Tuning a nanobody against a Ferroplasma peptidase A2 domain-containing protein

An isoleucine near the end of a short helix is the landmark of this site, with a glutamate and a glutamine just before it and a strand alongside. The target is a peptidase A2 domain-containing protein from Ferroplasma, possibly just one domain of it, and the binder is a nanobody. All structures and binding effects here were computed, and none was measured.

Target sequence: MGIITEIIEIVRTNASKKVEALIDTGAEGNYISERSSKEFERIGISGLRETYVSVAGSREKELKFAFIFKEVKMLNAMLSEPEFIILDGIDYDAIIGVEVLQIMGLSIDMRADRLK

Starting nanobody: DVQLVESGGGLVQAGGSLRLSCAASGFHWTVFGNYWGRQAPGKGREWVSGIQTSSGSAAYASSVKGRFTISRDNAKNTLYLQMNNLKPEDTALYYCVKMNGYWIEGVWHNHESPYWGQGTQVTVSS

In silico complex, binder last:
């Protein structure tokens, strides 16, 4: 299975930033790299909240923080106030999970390694 | 079995508003995406807006952002589309879709054939 990435644009009234996001159907929610998190704060977040994520190989959930951005653009769609959980150790700027694919009615084109 | 019934369409002047509803029944909960699509005469299907039932996260096509608002009432199992500042190019058959899928080994798999409603006609005159 090939790796699928998309350019997404994190948008606020007076600023935006394009980042490369991994499309990960094994993740329900979205994630953003901790290494880039200060730049995203400069773009301007709509909010910050606590959330819980599953710890790999455990029934325990770990407390994490999430940014709520004003808008995120992907594939001619505008995501309104999407939540991105801050995560260390990811190789991409962000991860887009299955929730976004579900609400956009998207599937993975395995032959082209792209969303369709 | 799942049934989707759209309503609230009609004839409206440009600049007007309509609120569409999609009532679902026979629904068995898995992780679903819910969205509205539309099809203008002689054109292909166009995705309009989607919302996650659990989180309320929403997305909009750039052509409708700022004019349309998707929402849901989970207790009534009903999806809504508030359409404001309607334009003649919004004329289409509007239909709702509920994605059917399941988790296999931690990976989400969309059902091959999502559920579709019959649609409700929206006609915007200039």
């Amino acid at each position: 299975m090939g790796i699928i990435t998309e350019i997404i644009e994190i948008v606020r009234t007076n600023a935006s930033k394009k980042v490369e996001a991994l499309i990960d159907t094994g993740a329900e929610g979205n994630y953003i790299s901790e290494r880039s998190s200060k730049e995203f704060e400069r773009i301007g977040i709509s909010g910050l909240r606590e959330t819980y994520v599953s710890v790999a190989g455990s029934r325990e959930k770990e407390l994490k923080f999430a940014f709520i951005f004003k808008e995120v653009k992907m594939l001619n769609a505008m995501l309104s106030e999407p939540e991105f959980i801050i995560l260390d150790g990811i190789d991409y700027d962000a991860i887009i999970g299955v929730e976004v694919l579900q609400i956009m009615g998207l599937s993975i084109d395995m032959r082209a390694d792209r969303l369709k | 079995d799942v049934q989707l019934v759209e309503s609230g369409g009609g004839l409206v002047q440009a600049g007007g508003s309509l609120r569409l509803s999609c009532a679902a029944s026979g629904f068995h909960w898995t992780v679903f995406g819910n969205y509205w699509g539309r099809q203008a005469p002689g054109k292909g299907r166009e995705w309009v807006s989607g919302i996650q039932t659990s989180s309320g996260s929403a997305a909009y096509a750039s052509s409708v952002k700022g004019r349309f608002t998707i929402s849901r009432d989970n207790a009534k199992n009903t999806l809504y589309l508030q359409m404001n500042n309607l334009k003649p190019e919004d004329t289409a058959l509007y239909y709702c879709v509920k994605m059917n899928g399941y988790w296999i080994e931690g990976v989400w798999h969309n059902h091959e054939s999502p559920y579709w409603g019959q649609g409700t006609q929206v006609t915007v005159s200039s």

Numbering runs sequentially along each chain, with no antibody scheme. In the starting model, the nanobody's W47 and Q52 touched that isoleucine, target I103. Its A58 and Y60 paired backbone to backbone with the target strand at S80 and M78, and its K65 formed a salt bridge with target E71. Each mutant was made from, and compared with, the best design up to that point, which I call the template.

1. In the A58→K mutant, predicted recognition of the target was better. This CDR2 position hydrogen bonded to target S80 through its backbone both before and after, and the lysine added no contact of its own. Elsewhere, binder W103 in CDR3 came to rest against target G26. Lysine suits an extended strand better than alanine does, which might have helped, but the contacts give no clear explanation. This mutant became the template.

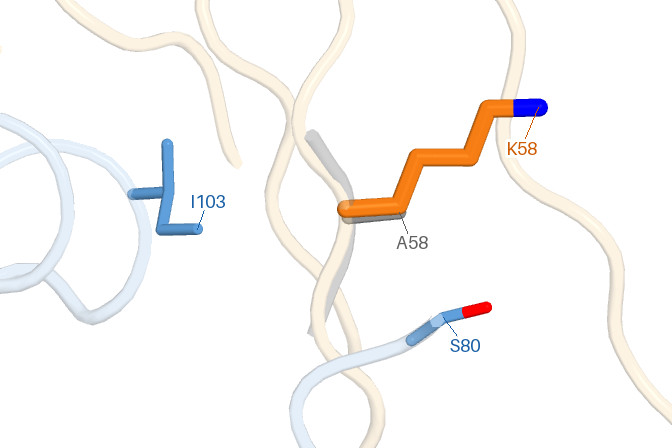
A58→K near target S80 and I103, with the old side chain in gray, the new one in orange and target residues in blue. In every panel, a dashed line is a polar contact in that particular model; the discussion ignores those that don't recur across predictions.

2. Applied to the template, Y35→P was predicted to be very detrimental to binding. The tyrosine, at the end of CDR1, had lain against target G105, and the mutant could not be placed reliably on the target. A glycine leaves backbone exposed for a flat ring to cover. Proline probably lost that cover and may also have distorted the nanobody's own strand.

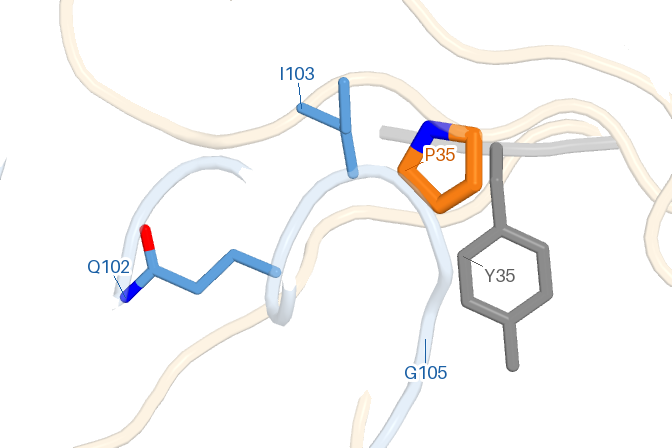
Y35→P beside target Q102, I103 and G105.

3. With G50→W, the model suggested that the binder may well bind far less avidly. The CDR2 glycine had only grazed target I103, and no dependable complex emerged with tryptophan. My inference is that the helix sat too close here to leave room for a large side chain, so a light contact did not mean a cavity to fill.

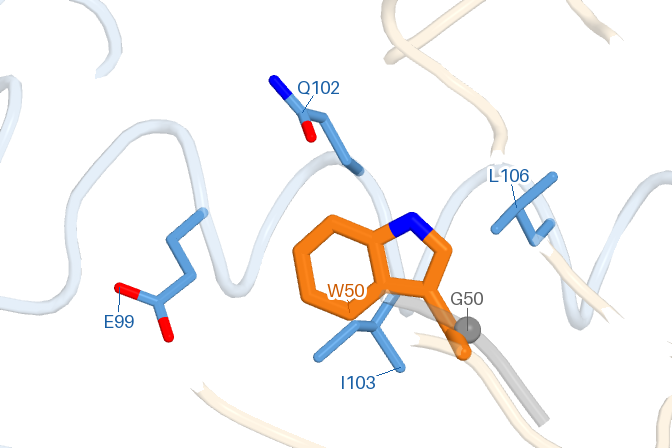
G50→W with target E99, Q102, I103 and L106.

4. In the mutant combining V31→R, G33→Y and G50→F, predicted recognition was much poorer. In CDR1 of the template, V31 had no lasting contact and G33 brushed target Q102 and I103, while G50 also skimmed I103. The mutant had no convincing binding mode. Two new rings facing the same stretch of helix could have crowded it, though no single replacement can be blamed.

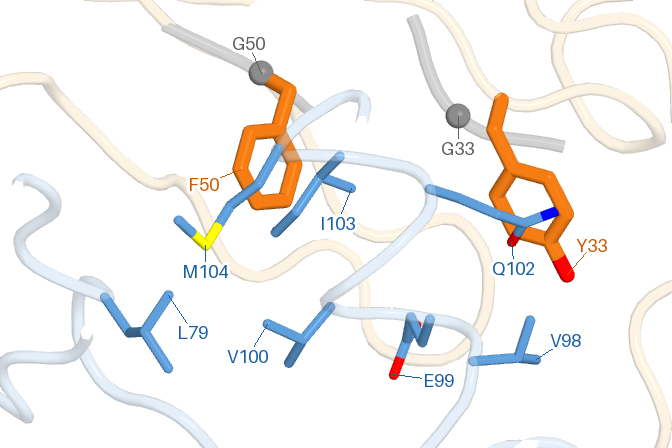
G33→Y and G50→F, laid onto the template's pose, with target residues including E99, Q102, I103 and M104.

5. Together, G33→D, G50→A and S57→D were predicted to be strongly detrimental. S57 in CDR2 had hydrogen bonded to target E99, and both glycines had lain close to I103. The model could not settle on a complex. Aspartate at 57 would put a negative charge beside a glutamate, and at 33 beside a hydrophobic side chain. Either could have hurt, so this did not show whether position 50 could take an alanine.

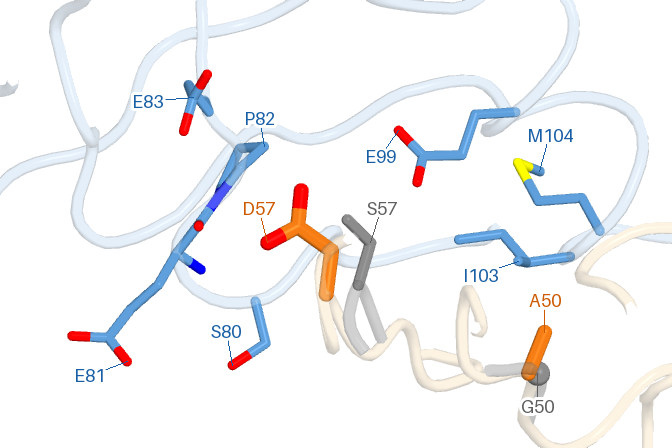
S57→D and G50→A, laid onto the template's pose, with target residues including P82, E83, E99 and I103.

6. With G33→E alone, the binder was expected to bind far less avidly. The glycine's faint contact with target Q102 and I103 gave way to an uncertain placement of the whole nanobody. A carboxylate is costly to shield from water, and target E99 was nearby, so charge was a plausible cause, as was side-chain length.

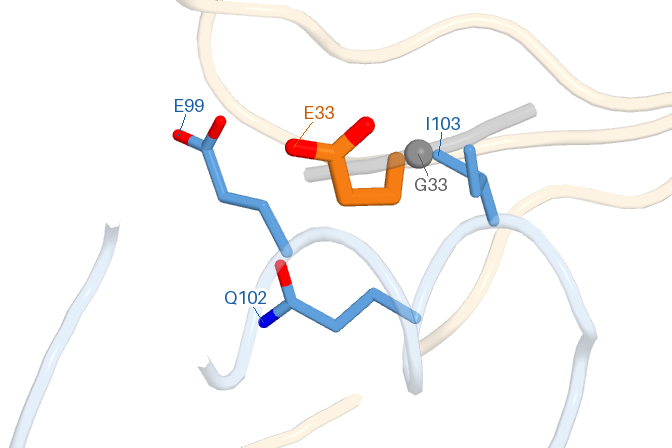
G33→E near target E99, Q102 and I103.

7. In the mutant carrying Y35→K, S55→P and S57→T, computed recognition was much poorer. Both CDR2 serines had hydrogen bonded to target E99, and Y35 had covered G105. No reliable complex was found. Threonine kept a hydroxyl, but proline could not donate a hydrogen bond and lysine offered no flat face, so the loss may have had several sources.

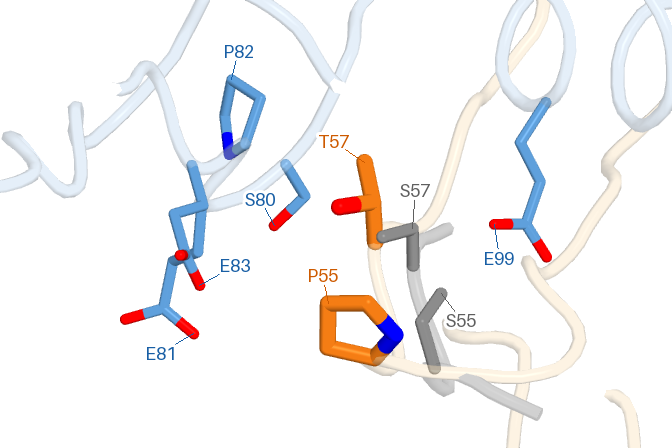
S57→T and S55→P with target S80, E81, P82, E83 and E99.

8. Applied as a set, V31→Y, G50→D and S57→H were predicted to harm binding severely. V31 had offered no regular contact, G50 had bordered target I103, and S57 had bonded to E99. The mutant's position on the target was unresolved. I suspect the aspartate, which brought both bulk and charge next to the isoleucine, but its effect was not isolated.

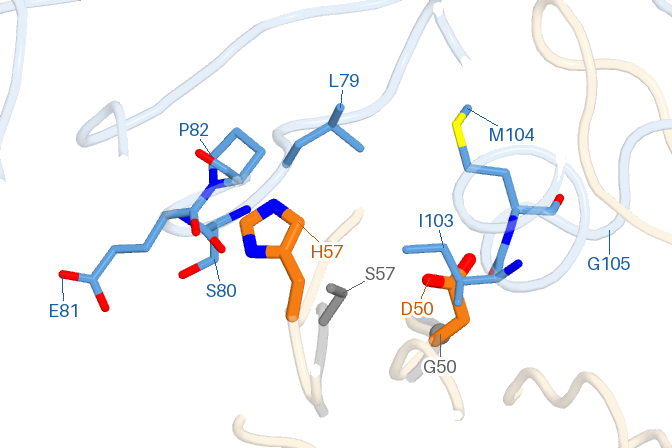
S57→H and G50→D, laid onto the template's pose, with target residues including S80, P82, I103 and M104.

9. With G50→L, I51→V and M99→P, the modelled binder looked likely to bind far less avidly. G50 and I51 had lightly touched target I103, while binder M99 in CDR3 had rested on target G105. No trustworthy pose remained. Leucine matched the isoleucine chemically but may not have fitted, and proline could have bent the base of CDR3 as well as removing the methionine contact.

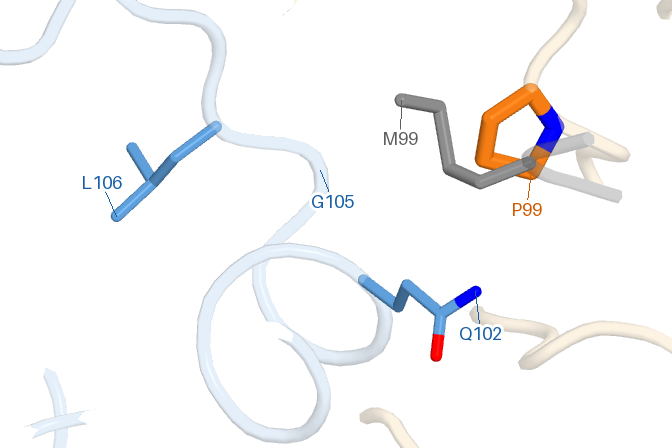
M99→P, laid onto the template's pose, with target Q102, G105 and L106.

10. In the mutant with G33→V, S57→L, W108→A and H109→L, predicted recognition was better. V33 now sat against target Q102 and I103, which glycine had only brushed. L57 traded the serine's hydrogen bond to E99 for packing against target P82, E99 and I103. In CDR3, W108 had touched target T25, V98 and Q102 and shared a backbone hydrogen bond with T25, whereas A108 made no lasting contact. L109 grazed target S107 and I108, where the histidine had made no regular contact. The pose shifted, binder Q52 gained contact with I103, and binder W103 left target G26. Better hydrophobic cover around I103 plausibly outweighed the lost tryptophan, although the credit cannot be divided. All four replacements passed into the template.

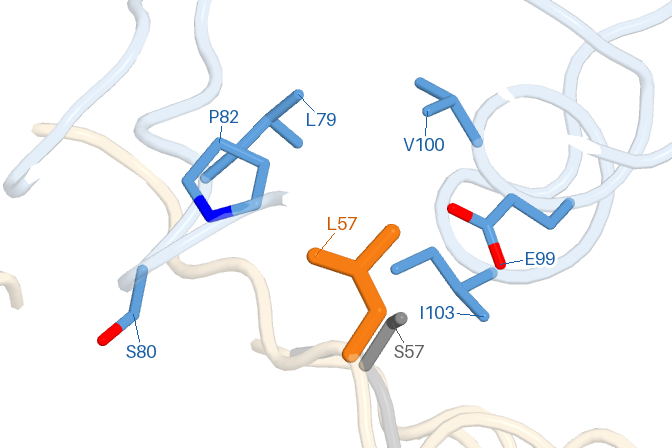
S57→L with target L79, S80, P82, E99, V100 and I103.

11. Applied to this new template, N110→D was predicted to be about neutral for binding. The CDR3 asparagine had only skimmed target S107, and the aspartate made no persistent contact. A residue this peripheral probably had little to lose and could leave its charge in water. The template kept N110.

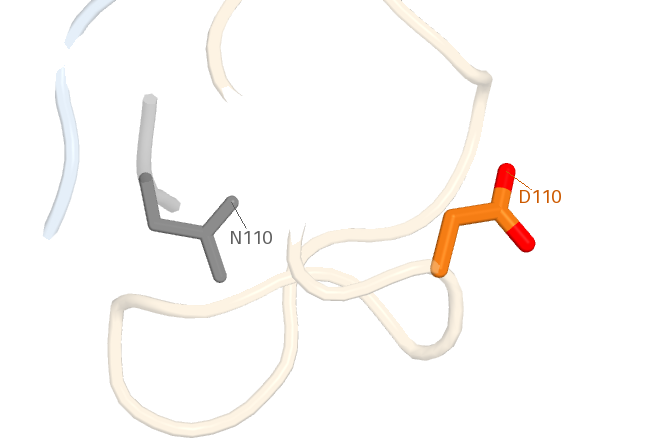
N110→D, with the old binder laid onto the new pose and no target residue close enough to draw.

12. With V33→L, Y35→L, I51→T and L57→T, the prediction was for far weaker binding. V33, I51 and L57 had all touched target I103 to some degree, with V33 also meeting Q102 and L57 reaching P82 and E99. Y35 had covered G105. The mutant could not be docked with any certainty. The threonines offered less hydrophobic surface, and the leucines may have been the wrong shape, but these effects could not be separated.

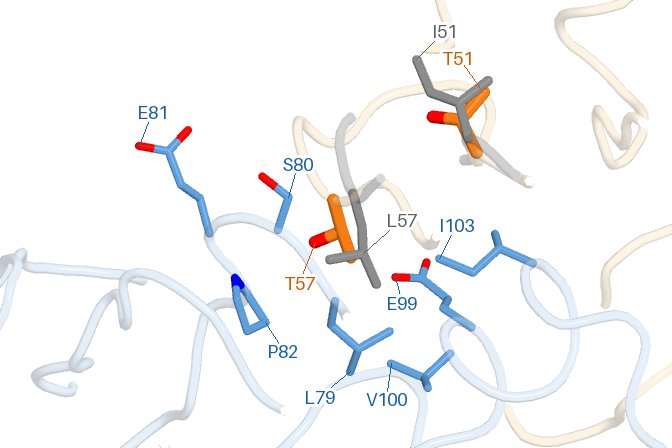
L57→T and I51→T with target residues including L79, P82, E99 and I103.

13. In the K58→G mutant, predicted recognition was much poorer. The lysine's contact had been a backbone hydrogen bond to target S80, which glycine could in principle also make, yet no dependable complex appeared. Alanine and lysine had both supported that bond, so the likely problem was glycine's flexibility loosening the strand that had to pair with the target.

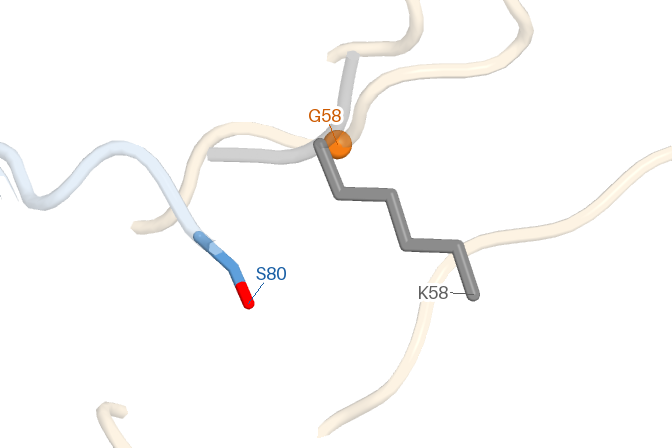
K58→G opposite target S80.

14. Applied together, Q52→S, G101→Y and V107→G were predicted to be beneficial. In CDR2, Q52 had hydrogen bonded to target Q102 and touched I103, whereas S52 lay against E99 and hydrogen bonded to it. In CDR3, G101 had made no steady contact, but the new tyrosine leaned on target Q102 and L106 and hydrogen bonded to the backbone of target L101 and L106. G107 brushed target T25, where the valine had had no regular partner. Binder A108 also gained contact with target M110, and binder L109 with T25. A hydroxyl suited the glutamate and the tyrosine plausibly anchored CDR3 at the helix end, though neither was tested alone. This mutant became the template.

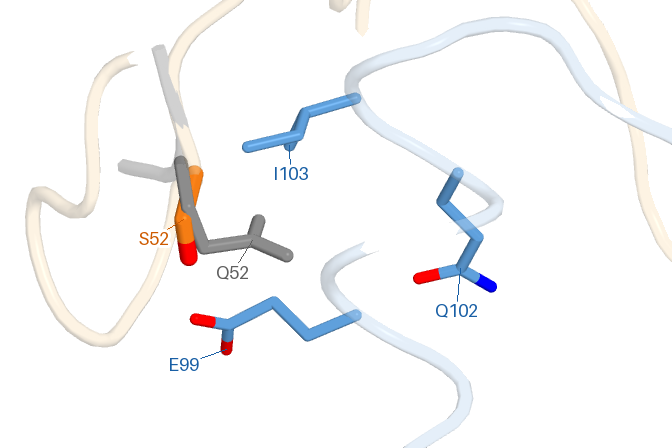
Q52→S with target E99, Q102 and I103.

15. With Y35→Q, S52→N, S55→D and Y101→A, the binder was expected to bind far less avidly. Q35 gave up the tyrosine's contact with target G105, instead touching I103 and bonding to the Q102 backbone. N52 kept the hydrogen bond to target E99 but not the packing, and D55 lost its bond to that glutamate. A101 retained none of the tyrosine's contacts. Binder S62 gained hydrogen bonds to target N76 and binder Y102 met target Q102, while binder W103 left target V98. The new contacts apparently could not offset losing both tyrosines and placing an acid near E99, though the share of each is unknown.

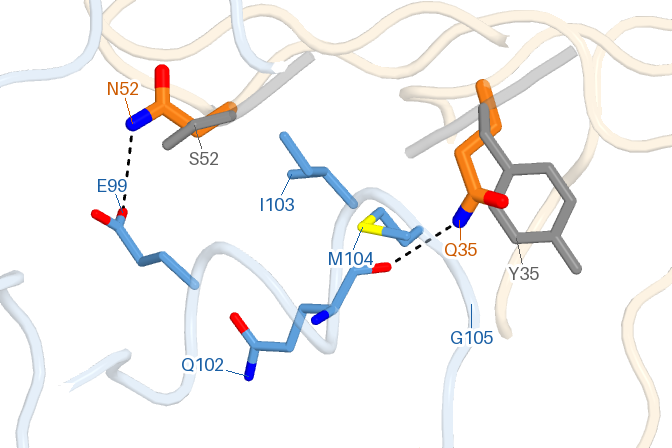
Y35→Q and S52→N with target E99, Q102, I103, M104 and G105.

16. In the I51→L mutant, predicted recognition was essentially intact. Either side chain only grazed target I103, consistent with a conservative swap at a position that contributed little directly. Binder V33 gained contact with target Q102 and binder S62 bonded to the backbone of target N76, without a clear net benefit. The template kept I51.

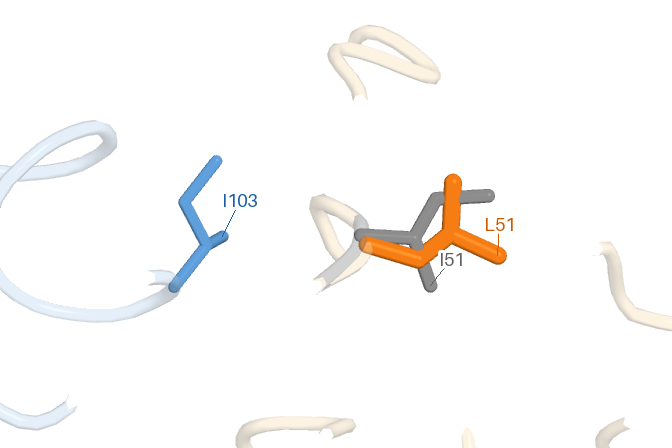
I51→L beside target I103.

The best design overall was mutant 14, carrying G33→V, Q52→S, S57→L, A58→K, G101→Y, V107→G, W108→A and H109→L. Its predicted binding was far better than that of the start, although the modelled interface was only moderately certain.

Final nanobody: DVQLVESGGGLVQAGGSLRLSCAASGFHWTVFVNYWGRQAPGKGREWVSGISTSSGLKAYASSVKGRFTISRDNAKNTLYLQMNNLKPEDTALYYCVKMNYYWIEGGALNHESPYWGQGTQVTVSS

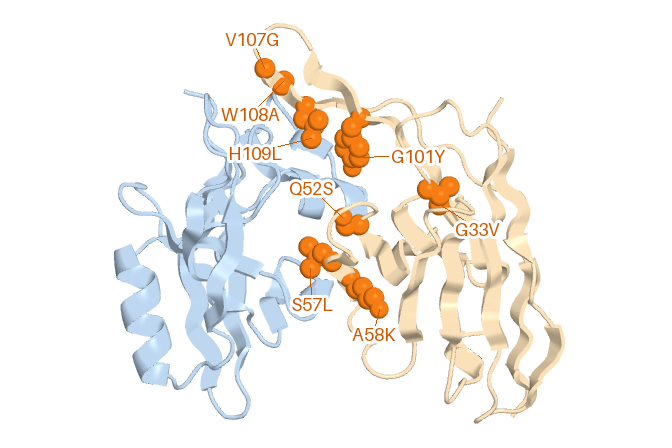
The whole final complex, with the target in pale blue, the binder in pale orange and the side chains that differ from the start as orange spheres.

So what does this target want? The predictions favored hydrophobic cover around target I103, supplied by binder L57 and A59, with W47 bonding to its backbone and touching target A77 and M104. They favored small hydroxyl side chains at binder 52 and 55 for target E99. Along the target strand, the best design kept backbone pairing from K58 and Y60 to S80 and M78, plus the salt bridge from K65 to E71. At the helix end, binder Y35 and M99 covered target G105, while binder Y101 supplied both a ring and hydrogen bonding around target L106. Further along CDR3, W103 and L109 met target T25 and V98, A108 met M110, and H111 bonded to S107.

The predictions argued against glycine at binder 58, glutamate at 33, proline at 35 and tryptophan at 50. Every mutant that replaced G50 or Y35 fared badly, as did those with an acid at 55 or 57, although most carried other replacements too. At 33, only glycine and valine appeared in favored designs, which suggests keeping that side chain compact and uncharged.